User: The target is the chromosome partition protein Smc from a termite gut metagenome.

Target sequence: MRAFVAVRQSLILSISHSNEIEELRNEIKNEIRLLSLELSEIHEDINALNKSQENTDEQIEDLFQAFAKLSAQIQSKTAQLERIKIKGFKNPQ

Starting nanobody: EVQLVESGGGLVQTGDSLRLSCAASGSISSSLPMAWFRQAPGKQRELVARVYGIGLTLYADFAKVRFTISRDTAKQTVYLQMSSLRPEDTAVYYCAVGASSNPYWGQGTQVTVSS

Predicted complex (target, then binder):
Amino acid sequence: MRAFVAVRQSLILSISHSNEIEELRNEIKNEIRLLSLELSEIHEDINALNKSQENTDEQIEDLFQAFAKLSAQIQSKTAQLERIKIKGFKNPQ
Amino acid sequence: EVQLVESGGGLVQTGDSLRLSCAASGSISSSLPMAWFRQAPGKQRELVARVYGIGLTLYADFAKVRFTISRDTAKQTVYLQMSSLRPEDTAVYYCAVGASSNPYWGQGTQVTVSS
């Protein structure tokens, strides 16, 4: 009896832990999607500013720095997603 | 569908302050930039200020010192605090959401600054 209960409890905990990992992965994917959308919006504004000539070099520099910051955040989140993949189970290529 | 409702415009005197508000109805992504534009009679619509989801703010040269843009993400609302108003600030002020190439626009609120 106790051995069967322990095995069943271990399986339930493993299934619950797998669901938590999947939820975390989906949160990170959604964060990457939202950051990528903002990156695209900033890229469009850089292009518009370059065409209009109505803005200063300071504004363009600020947008490039925001672009770089968002790119770094996306890279960090992508690395986090890859670490969770490796910890969860082996992914054959 | 997103609708933008501006408020806070009106008739004021030179040197006064005004605070404009714009609330979005419907769900919008916090990743979209929010902005204020203005259009004076006979002039092209021009950017006043823009705030991005990452927190970066951009101002037109005329607005840098006297105006402050801010947002409340939970309320989906953007504000423009205008100080030391001058007659040349007289315009219809428009709220915008999204990149400048194709934003959602509000209907505008009139700001008139008398001498």

Every structure and effect here is predicted, and none comes from a binding measurement.

The binder's Y52, in CDR2, lies against target I42, D45 and L63 and hydrogen-bonds to D45. What does Y52F do?

Model: It is predicted to be strongly deleterious, and the mutant cannot be placed reliably on the target. Phenylalanine keeps the ring and lacks only the hydroxyl, which suggests that the bond to D45 is an important anchor.

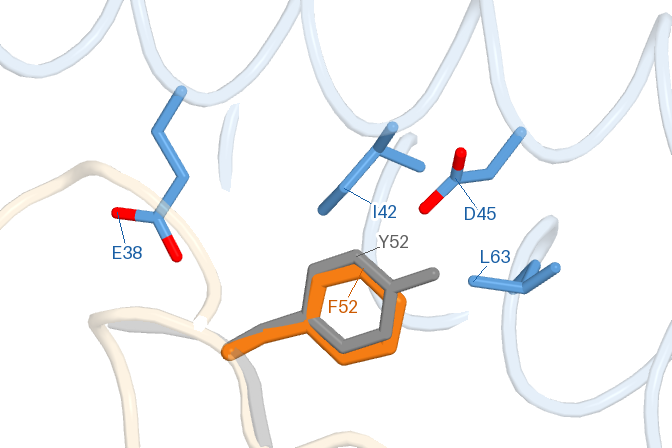
Y52F overlaid on the earlier pose, with the old side chain gray, the new one orange and target E38, I42, D45 and L63 blue. Here and below, any dashes link polar atoms that lie close in one sampled model; the discussion ignores those that don't recur across predictions.

User: Binder I54, also in CDR2, touches target K69 and L70, with a backbone hydrogen bond to E38. What about I54L?

Model: The modelled interface deteriorates, leaving the pose uncertain. Both side chains are hydrophobic and equal in size, so the site may prefer isoleucine's branching close to the backbone.

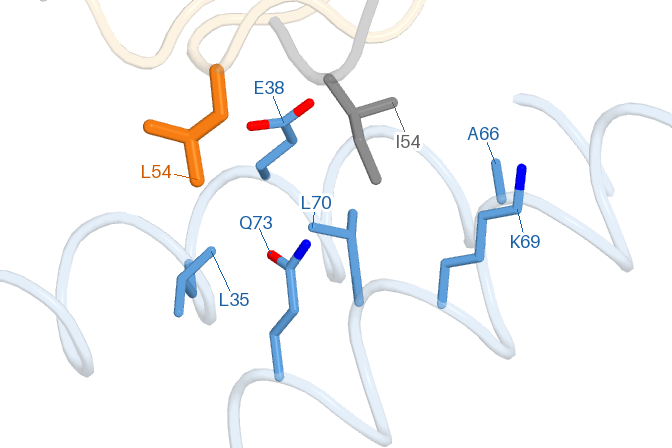
I54L beside target E38, A66, K69 and L70.

User: In the same loop, L56 rests on target D62 and L63. How does L56P fare?

Model: The mutation is predicted to be deleterious, and no dependable pose emerges. Proline restricts the backbone and removes its amide hydrogen, which may distort CDR2.

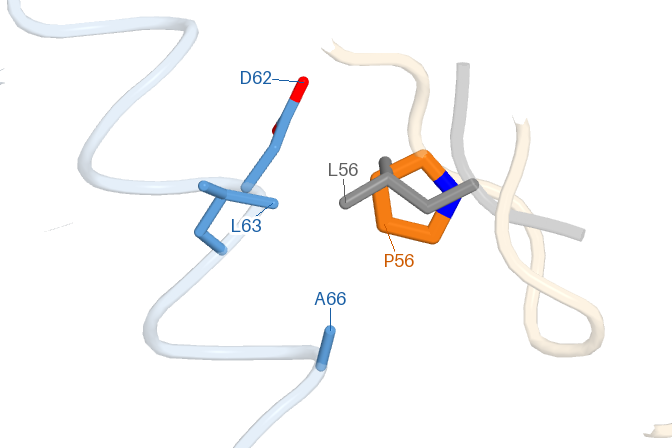
L56P near target D62, L63 and A66.

User: R50, at the start of CDR2, forms a salt bridge with target D45. What happens with R50K?

Model: The modelled interface improves, making this the best design so far. Lysine bridges both E41 and D45 on the target helix, perhaps because its compact charged tip fits between them. Elsewhere, binder L58 gains contact with target D45, binder D61 with target E54, and binder S100 with target E41, while binder S31 loosens from target L34, L37 and E38.

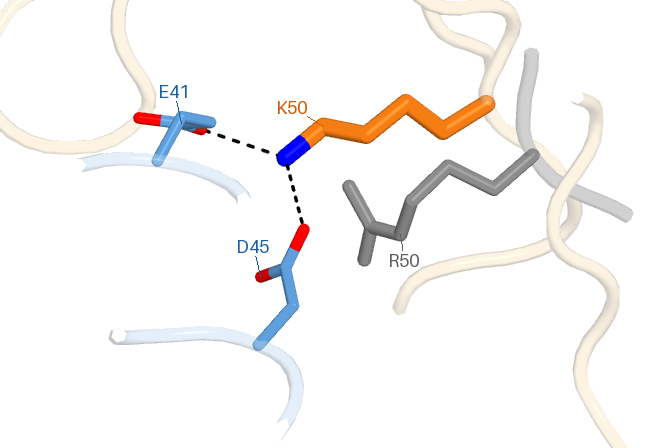
R50K with target E41 and D45.

User: With K50 carried forward, binder I54 contacts target A66 and L70 and keeps its backbone bond to E38. What does I54R change?

Model: It is predicted to be deleterious. The backbone bond survives, but arginine lies against target L35 and E38 instead. Giving up the nonpolar fit against A66 and L70 probably costs more than this returns.

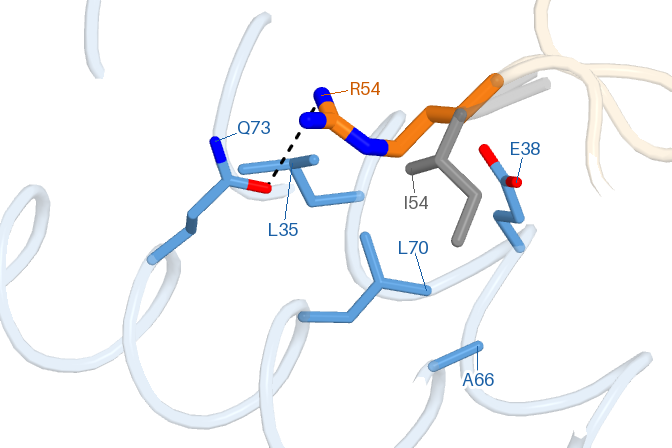
I54R among target L35, E38, A66 and L70.

User: Suppose K50R and I54T come together, changing the residues that bridge target E41 and D45 and cover A66 and L70?

Model: The modelled interface deteriorates sharply, with no trustworthy placement. Arginine undoes the earlier gain, and threonine offers less hydrophobic surface. Both may contribute, though threonine's own effect is not isolated.

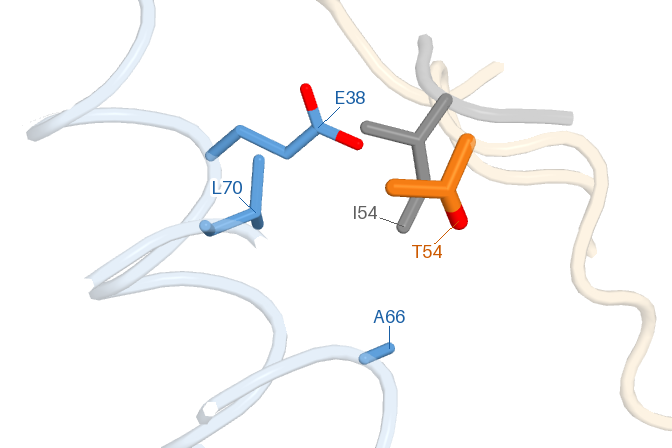
I54T near target E38, A66 and L70.

User: What about I54D with L56F? The isoleucine sits on target A66 and L70, the leucine on D62 and L63.

Model: The pair is predicted to be strongly deleterious, and its contacts cannot be assigned with confidence. Aspartate would bring a charge to a nonpolar patch near acidic E38, while phenylalanine may be too bulky. Either could be responsible.

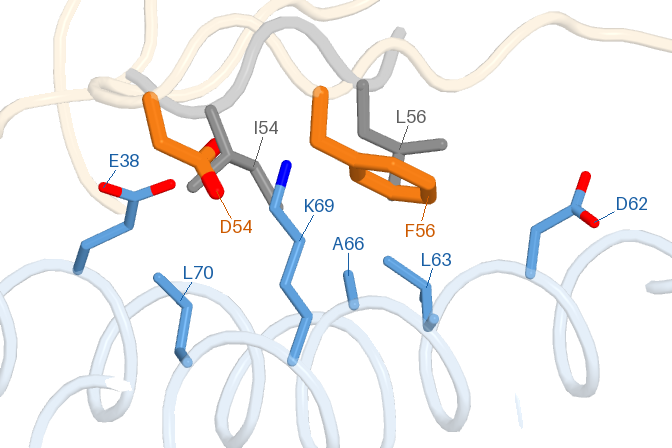
I54D and L56F with target E38, D62, L63, A66 and L70.

User: G53 in CDR2 makes a backbone hydrogen bond to target E38. What follows from G53D?

Model: The modelled interface deteriorates. The bond remains, but the new carboxylate sits close to that of E38, and the two negative charges probably repel.

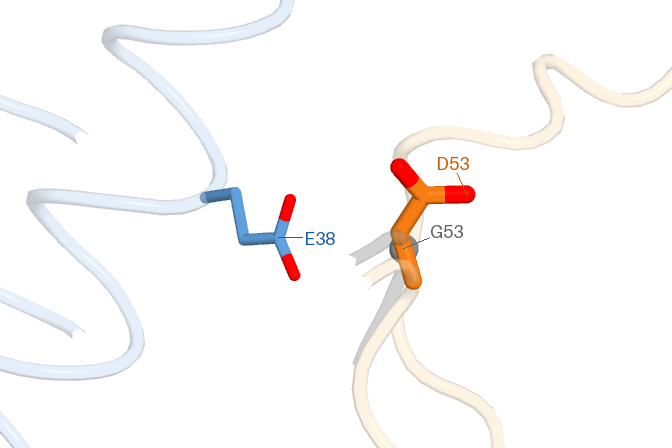
G53D next to target E38.

User: Binder L58, in CDR2, now leans on target D45 and Q59. How does L58T compare?

Model: It is predicted to be deleterious, and the binder's position becomes uncertain. Threonine is shorter and more polar, so it may fail to fill the space that leucine occupies between the target helices.

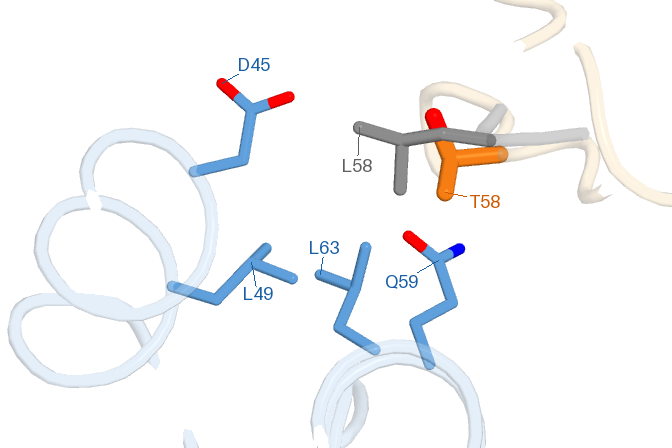
L58T among target D45, L49, Q59 and L63.

User: In CDR3, S100 hydrogen-bonds to target E41 through both backbone and side chain. What does S100K do?

Model: It is predicted to be neutral, so serine stays. Lysine keeps the backbone bond, lies along E41 and forms a salt bridge with target D45. That gain may merely offset the loss of serine's side-chain bond.

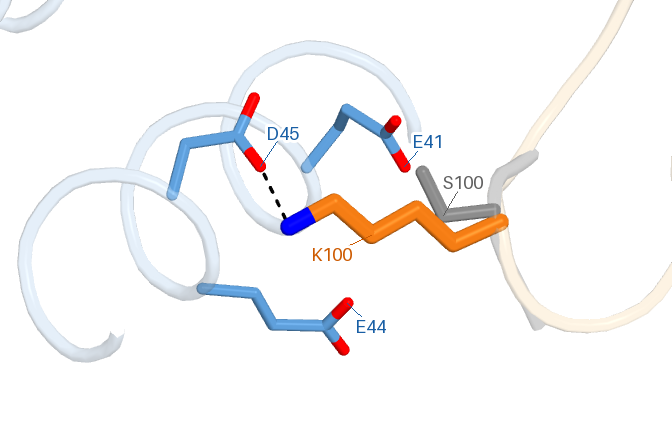
S100K with target E41, E44 and D45.

User: Binder Y52 touches target E38, I42 and L63 and bonds to D45, while binder L58 meets D45 and Q59. What of Y52N plus L58H?

Model: The modelled interface deteriorates greatly, and no convincing pose is found. Replacing an aromatic ring and a leucine with polar groups plausibly strips packing from the centre of the site, but the two effects cannot be separated.

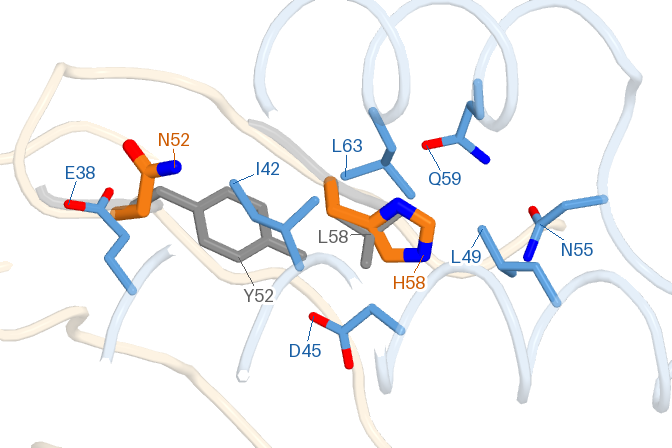
Y52N and L58H overlaid on the earlier pose, near target I42, D45, Q59 and L63.

User: S31 in CDR1 only grazes target L34 and E38, and binder L56 still contacts target D62 and L63. What happens with S31I and L56N?

Model: Together they are predicted to be beneficial, and both join K50 in the best design so far. I31 nestles against target E31, L34 and L35, while N56 hydrogen-bonds to target D62 and touches A66. A hydrophobic group beside two leucines and an amide beside a carboxylate both seem well matched, though neither mutation can take the credit alone.

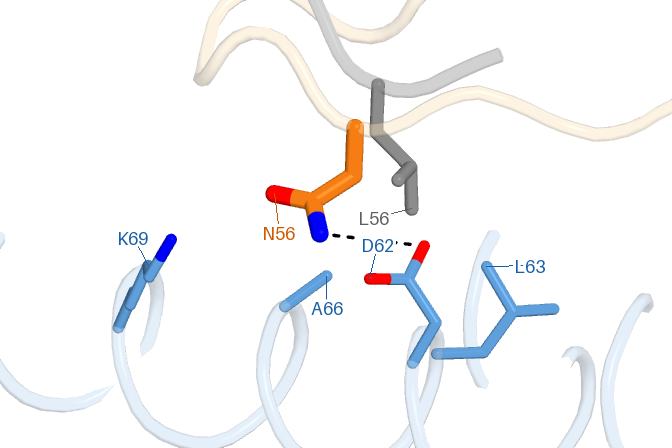
L56N beside target D62, L63, A66 and K69.

User: A99 in CDR3 makes only slight contact with target E41. What is the effect of A99K?

Model: The modelled interface deteriorates, even though lysine forms a salt bridge with target E44. The contacts do not explain this result.

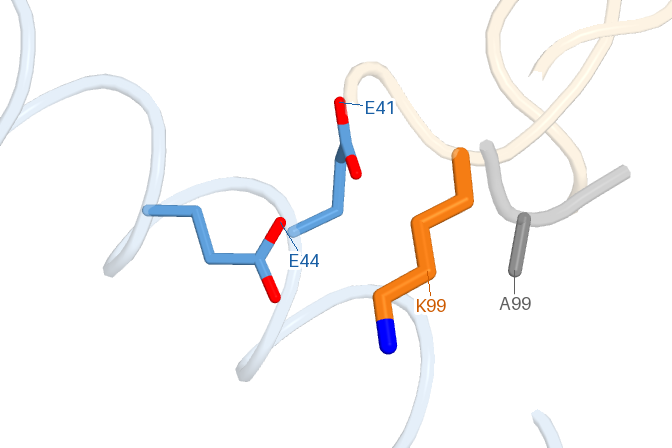
A99K near target E41 and E44.

User: Binder G53 has its backbone bond to target E38, and binder L58 now rests on target D45 and L49. How do G53I and L58N fare together?

Model: This mutant is predicted to be strongly deleterious and has no reliable pose. Isoleucine might crowd the loop, or asparagine might forfeit the hydrophobic contact with L49, or both.

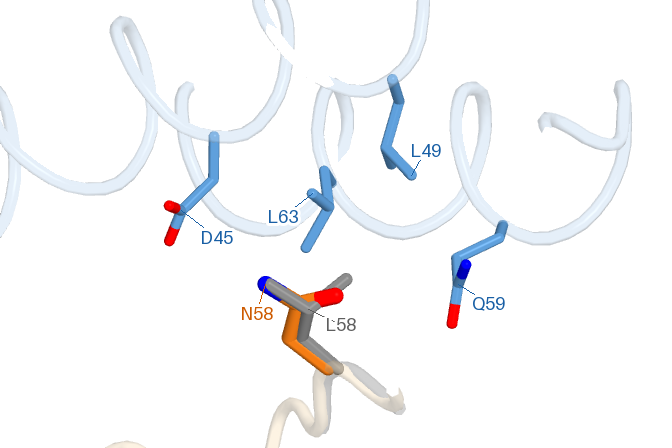
L58N overlaid on the earlier pose, with target D45, L49, Q59 and L63.

User: And L58P alone, at that same contact with target D45 and L49?

Model: The modelled interface deteriorates severely, leaving the arrangement unresolved. Proline lacks leucine's reach and may also disrupt the strand leading out of the loop.

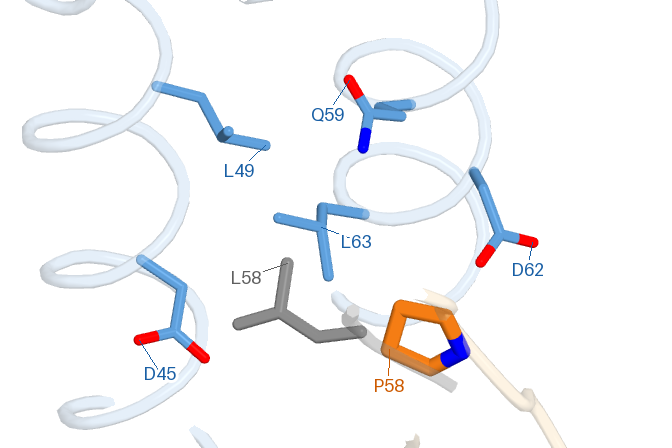
L58P among target D45, L49, Q59 and L63.

User: Binder N56 hydrogen-bonds to target D62 and touches A66. What does N56F bring?

Model: It is predicted to be strongly deleterious. The ring lies against target D62, Q65 and A66 but cannot donate the hydrogen bond. A polar partner for D62 appears to matter more here than added bulk.

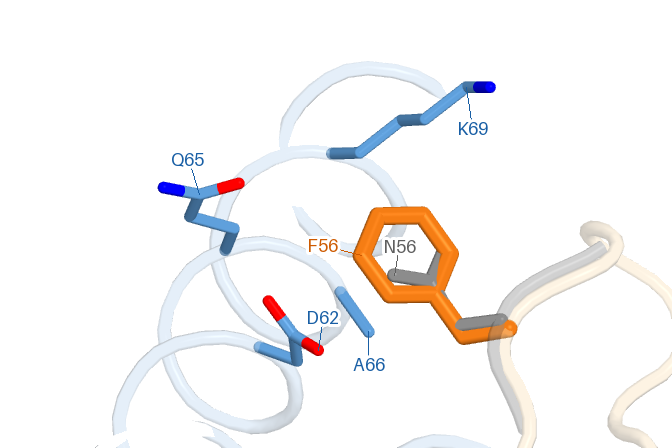
N56F with target D62, Q65, A66 and K69.

User: What about L58V with S100E? The leucine contacts target D45 and L49, and the serine bonds twice to E41.

Model: The modelled interface deteriorates markedly, and the binder has no clear placement. Valine shortens the hydrophobic side chain, while glutamate would bring negative charge to an acidic stretch of the target. Both are plausible causes.

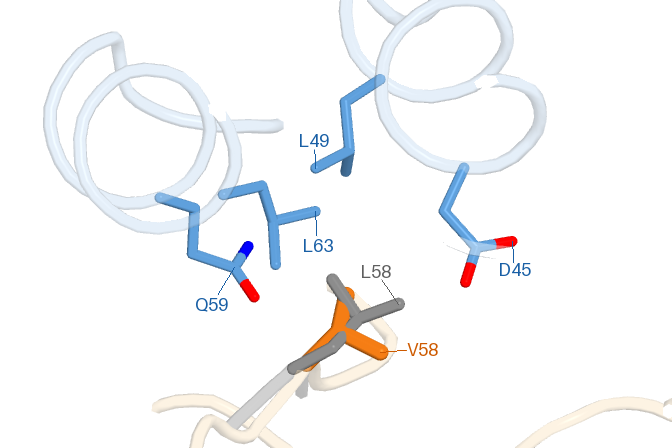
L58V near target D45, L49, Q59 and L63.

User: Binder G53 still meets target E38 through its backbone alone. How does G53S turn out?

Model: It is predicted to be beneficial and is kept in the best design so far. Serine retains the backbone bond and adds a side-chain bond to E38. Binder P33 also gains contact with E38, although binder Y59 loses its backbone bond to target Q59. A small, neutral donor probably suits the carboxylate that aspartate seemed to repel.

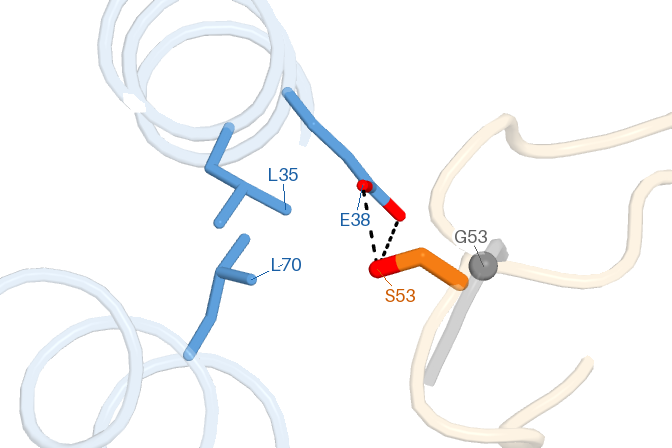
G53S beside target L35, E38 and L70.

User: Binder S53 now bonds twice to target E38, and T57 in CDR2 just brushes target L63. What do S53K and T57F do?

Model: The modelled interface deteriorates sharply. K53 keeps only the backbone bond, with no salt bridge to E38, and F57 scarcely reaches target D62. Binder I54 regains a backbone bond to E38, but binder I31 and L32 lose their contacts with target E31, L35 and L34. The larger side chains may shift the binder, though neither is tested alone.

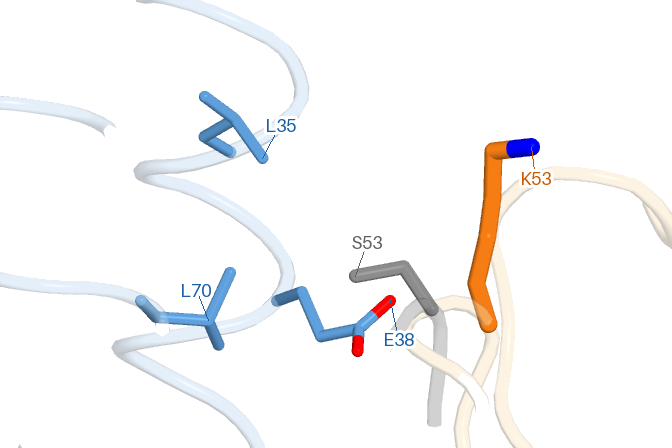
S53K with target L35, E38 and L70.

User: Which design is best overall, and what does this target want from a binder?

Model: The best carries S31I, R50K, G53S and L56N. Its modelled interface is greatly improved over the start, and is predicted with moderate confidence.

Final sequence: EVQLVESGGGLVQTGDSLRLSCAASGSISSILPMAWFRQAPGKQRELVAKVYSIGNTLYADFAKVRFTISRDTAKQTVYLQMSSLRPEDTAVYYCAVGASSNPYWGQGTQVTVSS

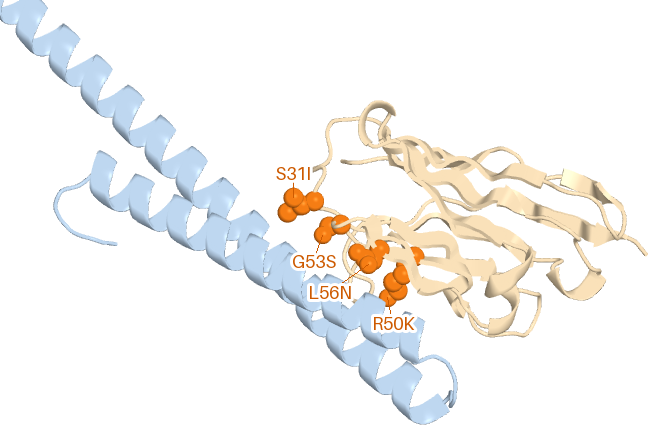
The final complex, with the target pale blue, the binder pale orange and the mutated side chains as orange spheres.

The predictions favor an interface carried mainly by CDR2, with hydrogen-bond donors facing the target's acidic residues. That means lysine at binder position 50 for target E41 and D45, tyrosine with its hydroxyl at 52 for D45, a small serine at 53 for E38, and probably asparagine at 56 for D62. In CDR3, serine and lysine at 100 serve about equally well against target E41.

Around these bonds, the predictions favor hydrophobic side chains of particular shapes: isoleucine at binder position 54 against target A66, K69 and L70, leucine at 58 against D45 and L49, and probably isoleucine at 31 against E31 and L35.

They disfavor negative charge near target E38, proline at binder positions 56 or 58, phenylalanine at 52 or 56, and shorter or polar replacements at 58. Although this surface is acidic, extra positive charge at binder positions 54, 99 or 100 brings no predicted gain, even where it forms a salt bridge.